# A nanobody against a UPF0033 domain: nonpolar packing beside a charged helix

This site on the UPF0033 domain-containing protein from Nitrososphaerota poses two chemical problems at once. A loop and a helix present a largely nonpolar surface, while a neighbouring helix mixes aspartates with arginines. A binder has to cover the first while accommodating both signs of charge on the second.

Target sequence: MSEPEKTLDVRGLYCPSPAMQTVVELSKMQVGQTLLVLADDPAAEDDISDLCRTRGHELVELKKNGTDLEFTIKKIK

Starting nanobody: QLQLVESGGGLVQAGGSMRLSCAASRNVDILYVGWHRQAPGKQRELVAKILDGRPRYADSVKGRFTISRDNTKNTVYLQMNSLKVEDTAVYYCAAADLDVLKIYWGQGTQVTVSS

A model of the two together, with the target as the first chain:
């Protein structure tokens, strides 16, 4: 279990803001670093998962508890 | 600084079709474009979006609506088929600009579906 290098809290924000801020935060990180993203917009599940796929980052884990979402993302490129 | 102008709305009979257009004022590398709608007395809701090139739809419009983008014209479209009275709303175009971390909204275009 690796500690995330950064945490991004986008709870209370709605589509497309969680995805937008995730892309921006990843752009500031080094390859190999991990980002924890906290969101509670149901649309963020697809949005953040989709951007990981299209931008080639690893979605290490997605935890769901009701509407609360935790994404652990590893920057690959 | 990005301006979005919707067009194509109006009155249509149930079962009919309509296409909305959203013209952007400049060519941008856009993470997100989407169509949202707001009926009187209701919250604005997502209808269709393209996020990072990938289209997604609200369940209520799947199979009836298609979002598309023509980058040569800086325009996003929403093709609406098999329209229902409950599709009546003001439809808004939205786009997200990563350079300034802003979401831009159009002024809205009214779609009214009569039975």

All structures and outcomes here are computed rather than measured, and real binding may differ. Numbering runs sequentially along each chain, not by an antibody scheme. Each trial mutates the current lead, the best nanobody so far, and is compared with it.

## CDR2 and the charged helix

The first trial is D52S. The binder's Asp52 packs against and hydrogen-bonds to target Thr54, and forms a salt bridge with target Arg55. In this variant, the predicted interaction is weakened. Ser52 still touches Thr54 but makes neither polar interaction, probably because it is shorter and uncharged.

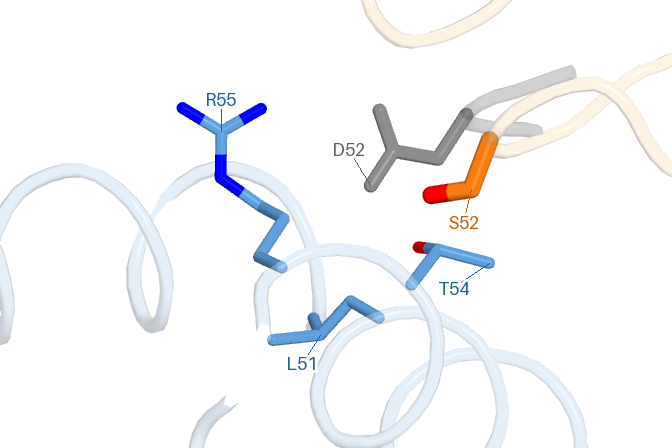
D52S beside target Leu51, Thr54 and Arg55, with the old side chain gray, the new one orange and target residues blue. In every panel, a dashed line is a polar contact in that particular model; the text counts only contacts that most of the models share.

R54V replaces a binder arginine that packs and pairs with target Asp50 but also lies near target Arg53. The result is likely a better binder, by prediction, and becomes the current lead. Val54 keeps the packing against Asp50. Relief from repulsion between the arginines seems to be worth more than the lost salt bridge.

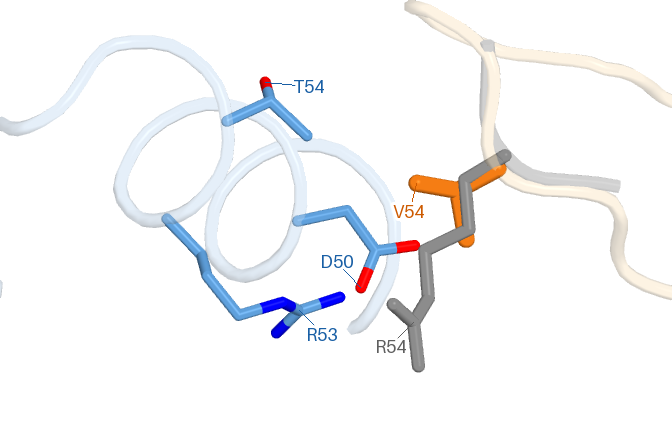
R54V with target Asp50, Arg53 and Thr54.

## The nonpolar patch and its charged border

L101I alters a CDR3 leucine resting on target Met20 and Val24. With it in place, modelled binding is about the same, and the lead keeps Leu101. Isoleucine reaches the same residues, which suggests that the exact branching matters little here.

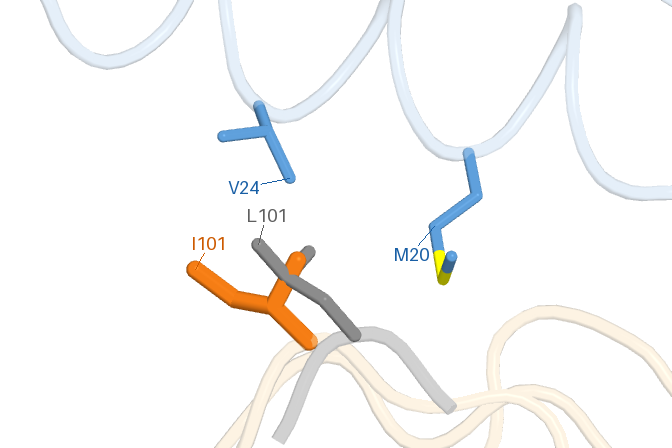
L101I with target Met20 and Val24.

The next trial pairs Y32F with V54R. In the lead, Tyr32 lies against target Cys15 and Pro16, and Val54 against target Asp50. The pair is predicted to reduce binding. Phe32 preserves the ring's contacts, while Arg54 recovers both its salt bridge and its proximity to target Arg53. The arginine is the likelier cause, since removing it alone helps.

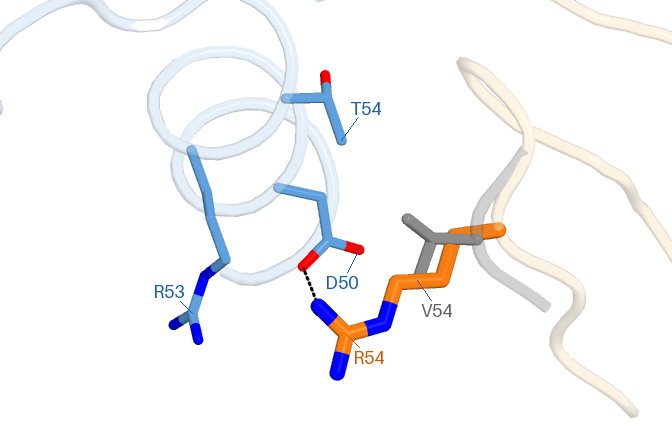
V54R with target Asp50, Arg53 and Thr54.

D52N and V54N put amides where the binder's Asp52 engages target Thr54 and Arg55, and where its Val54 meets target Asp50. Computed binding afterwards is much weaker. Asn52 hydrogen-bonds to Thr54 and Arg55 and touches target Leu51, but cannot form a salt bridge, and Asn54 only grazes the helix. Lost charge pairing and lost packing may both contribute.

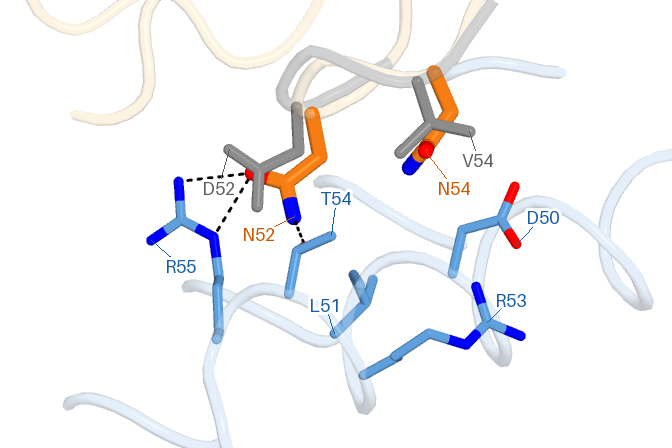
D52N and V54N with target Asp50, Leu51, Arg53, Thr54 and Arg55.

K49R, R56H and I103F come together. The binder's Lys49 pairs with target Asp47, its Arg56 bridges target Asp46 and Asp50, and its Ile103 covers target Pro16 and Met20. These mutations render the binder less sticky in the prediction. Arg49 reaches both Asp47 and Asp50, but His56 only packs and hydrogen-bonds with Asp46, and Phe103 loses Met20, as does binder Leu98. The added salt bridge apparently cannot offset these losses, though no single mutation can be blamed.

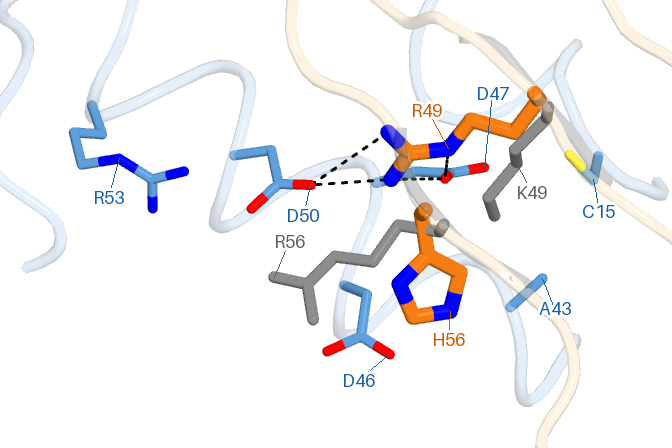
K49R and R56H with target Asp46, Asp47, Asp50 and their neighbours.

L51I, L98N and L101I change three binder leucines: Leu51 touches target Asp47, Leu98 target Met20 and Val23, and Leu101 target Met20 and Val24. In this variant, the modelled interaction is weakened. Both isoleucines retain those contacts, whereas Asn98 trades its nonpolar packing for a hydrogen bond to target Arg55. That trade is a plausible cause, since L101I alone is neutral, but L51I is not tested separately.

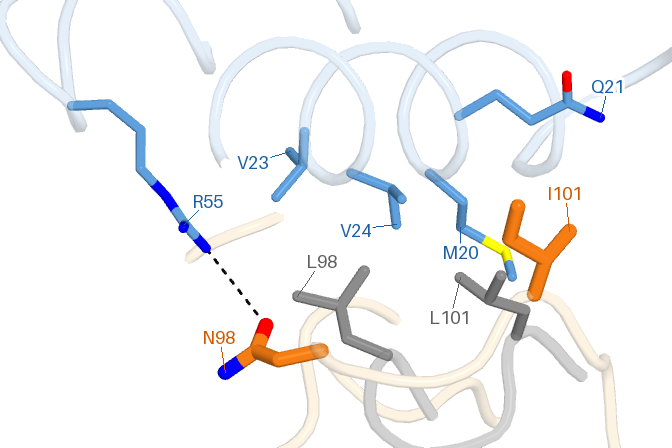
L98N and L101I with target Met20, Gln21, Val23, Val24 and Arg55.

V28A and L101Q change the binder's Val28, which has no persistent target contact, and Leu101, on target Met20 and Val24. With both in place, predicted binding is stronger, and this becomes the current lead. Gln101 packs against Val24 alone, while binder Val54 and Leu98 lose their packing on target Asp50 and Met20, respectively. The contacts do not explain the gain, and either mutation could be responsible.

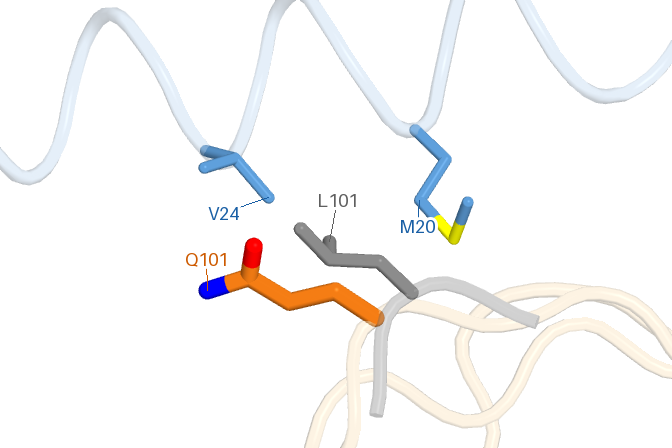
L101Q with target Met20 and Val24.

R56T replaces the binder arginine that bridges target Asp46 and Asp50, close to target Arg53. Its expected effect is to reduce binding. Thr56 makes no lasting contact, presumably lacking both reach and charge. Here, unlike at binder position 54, the salt bridges appear to outweigh the nearby positive charge.

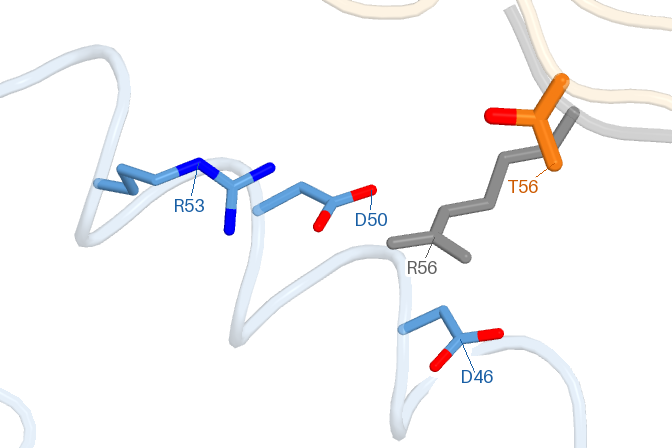
R56T with target Asp46, Asp50 and Arg53.

## CDR1 and CDR3 around the target's Pro16

L31Y enlarges a binder leucine seated on target Met20 and Val23. Predicted binding after this mutation is much weaker. Tyr31 adds contact with target Ala19, but binder Ile103 loses target Ser17 and Met20, and binder Asp52 no longer packs against target Thr54. The larger ring may disturb how the surrounding loops settle.

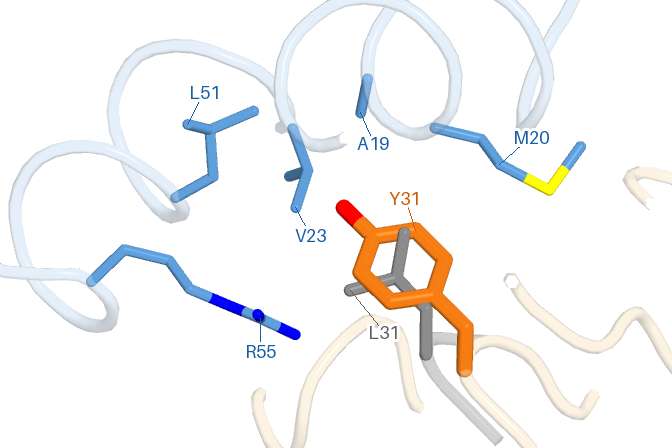
L31Y with target Ala19, Met20, Val23, Leu51 and Arg55.

Y32F now comes with K102I. The binder's Tyr32 sits on target Cys15 and Pro16, while its Lys102 only brushes target Met20. The pair leaves the modelled binder no more or less sticky, and is not carried forward. Phe32 keeps the same contacts and Ile102 stays peripheral, so the tyrosine hydroxyl looks dispensable.

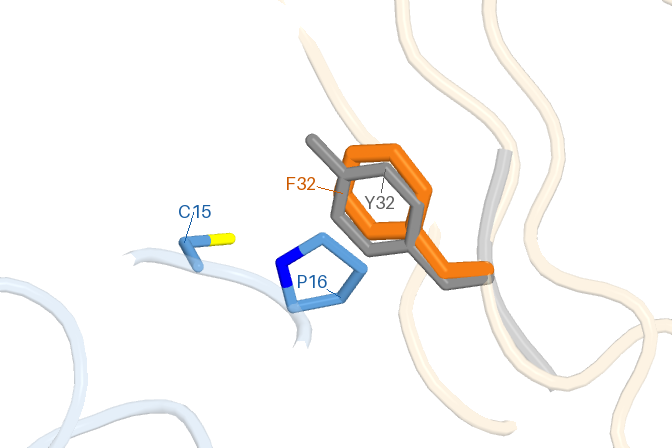
Y32F with target Cys15 and Pro16.

D29N, I30L and I103L are tried together. The binder's Asp29 and Ile30 have no stable partners on the target, while its Ile103 touches target Pro16, Ser17 and Met20. The variant is predicted to be a better binder, and all three mutations enter the current lead. Leu103 packs only against Pro16, binder Val54 regains target Asp50, and binder Asp52 loses its packing on target Thr54. These shifts offer no clear explanation, and an indirect effect on CDR1 is possible.

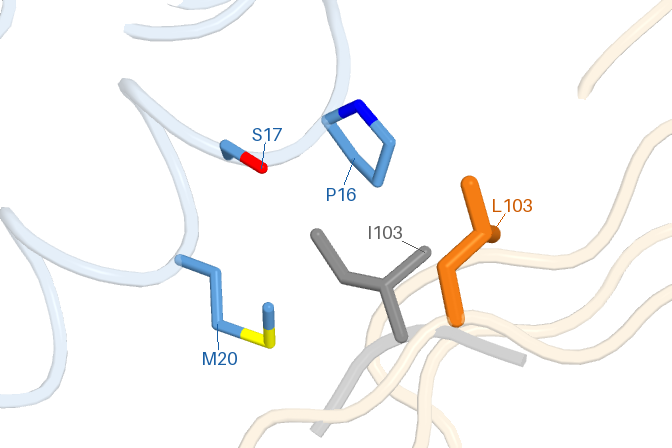
I103L with target Pro16, Ser17 and Met20.

Y32D swaps the binder's ring on target Cys15 and Pro16 for a carboxylate. With it in place, computed binding is far weaker. Asp32 retains only Pro16, and binder Leu51 loses contact with target Ala19. Given that phenylalanine is tolerated, this nonpolar loop probably favors an aromatic face over a small charged group that is costly to desolvate.

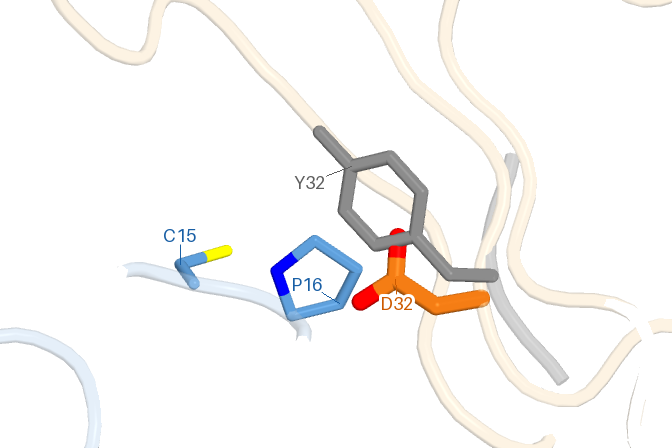
Y32D with target Cys15 and Pro16.

## CDR2 and the neighbouring loops

D52T changes the binder aspartate that hydrogen-bonds to target Thr54 and pairs with target Arg55. The predicted effect is a large reduction in binding. Thr52 keeps the hydrogen bond and touches target Leu51, but the salt bridge is gone. The serine, asparagine and threonine variants all lose ground, which points to the negative charge as the feature that matters.

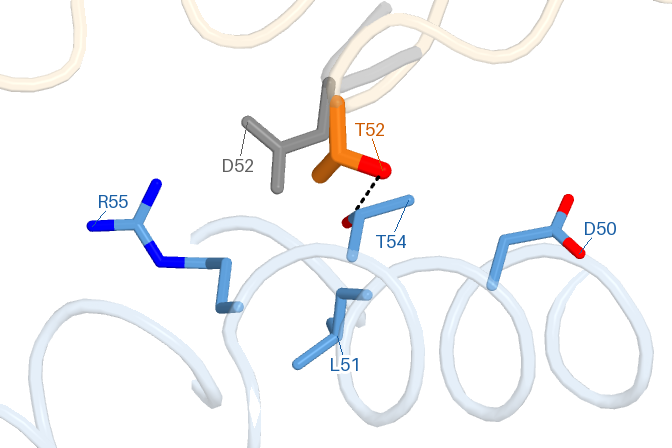
D52T with target Asp50, Leu51, Thr54 and Arg55.

V54R is next combined with Q101V. In this lead, Val54 rests on target Asp50, and Gln101 on both target Met20 and Val24. Modelled binding afterwards is much weaker. Val101 holds the same contacts, while Arg54 lies near target Arg53 and touches Asp50 without a salt bridge. Uncompensated repulsion is a reasonable explanation, although losing the glutamine may also count.

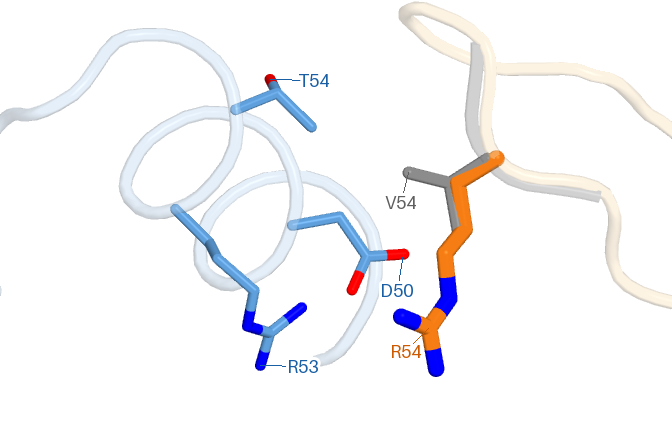
V54R with target Asp50, Arg53 and Thr54.

L31F, V54R and K102E span all three binder loops. Leu31 packs against target Met20 and Val23, Val54 meets target Asp50, and Lys102 skims Met20. Together they render the binder less sticky in the model. Phe31 adds target Ala19, Arg54 again approaches target Arg53, Glu102 remains marginal, and binder Asp52 loses its hydrogen bond to target Thr54. Both the ring and the arginine echo earlier setbacks, but their shares cannot be separated.

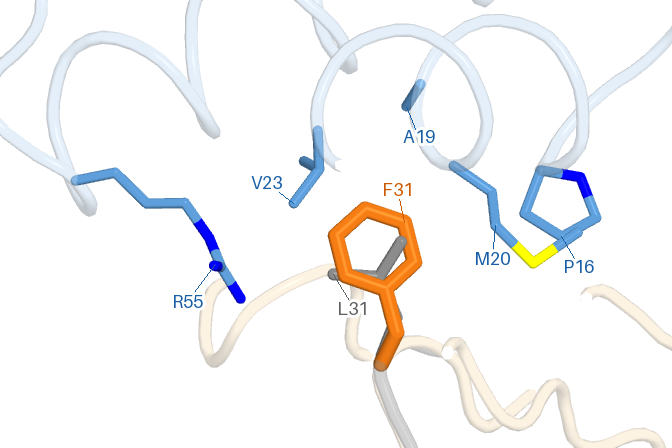
L31F with target Pro16, Ala19, Met20, Val23 and Arg55.

V54Y and K102W put aromatics in place of the binder's Val54, on target Asp50, and Lys102, at the fringe of target Met20. In this variant, the predicted interaction is weakened. Tyr54 still packs against Asp50, and Trp102 hardly reaches Met20. The added bulk finds no new partners, but the contacts do not show why it costs anything.

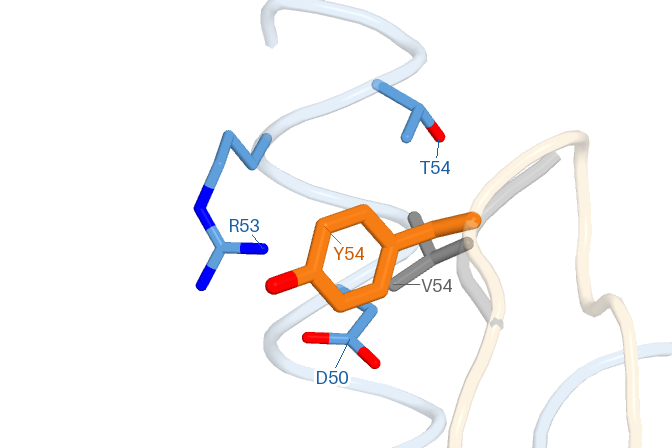
V54Y with target Asp50, Arg53 and Thr54.

L51R, R56Y and A96V change the binder's Leu51, on target Ala19 and Asp47, its Arg56, paired with target Asp46 and Asp50, and its Ala96, just touching target Pro16 and Met20. The variant is expected to be a far poorer binder. It cannot be placed reliably on the target, so no new contacts can be assigned. Crowding and the loss of the Arg56 salt bridges are possible causes.

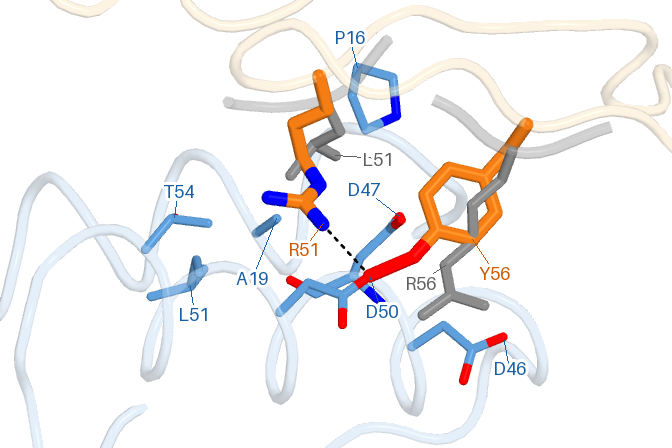
L51R and R56Y with target Ala19, Asp46, Asp47, Asp50 and their neighbours.

## The interface as a whole

The best design carries V28A, D29N, I30L, R54V, L101Q and I103L. It is predicted to bind far better than the starting nanobody, and its interface is modelled with confidence.

Final sequence: QLQLVESGGGLVQAGGSMRLSCAASRNANLLYVGWHRQAPGKQRELVAKILDGVPRYADSVKGRFTISRDNTKNTVYLQMNSLKVEDTAVYYCAAADLDVQKLYWGQGTQVTVSS

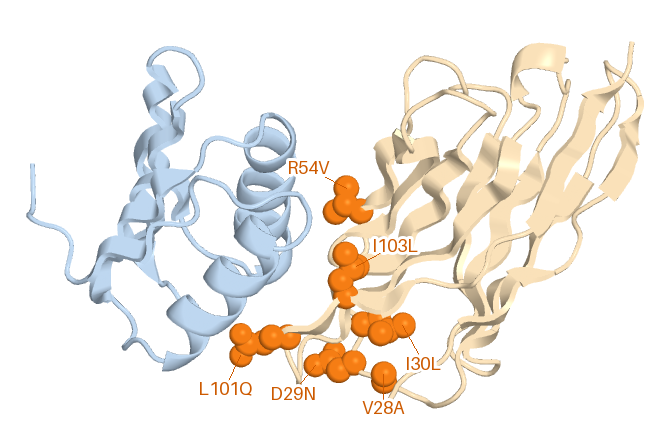
The final complex, with the target pale blue, the binder pale orange and side chains that differ from the start as orange spheres.

Along the charged helix, the predictions favor an aspartate at binder position 52 facing target Arg55, and an arginine at 56 spanning target Asp46 and Asp50. Binder Lys49 and Leu51 both meet target Asp47, though neither is tested alone. At binder position 54, a compact, nonpolar valine does best among the residues tried.

On the nonpolar patch, they favor leucine at binder position 31, and probably at 98, against target Met20 and Val23, with an aromatic ring at 32 over target Cys15 and Pro16. Binder Gln101 and Leu103 complete this surface, but each arrives with other mutations, so its own contribution is uncertain.

The changes to avoid, on these predictions, are neutralizing binder Asp52, shortening Arg56, and putting a carboxylate at 32, a bulky ring at 31 or an arginine at 54 beside target Arg53. A salt bridge on this target seems to pay only when it outweighs the repulsion from neighbouring charges.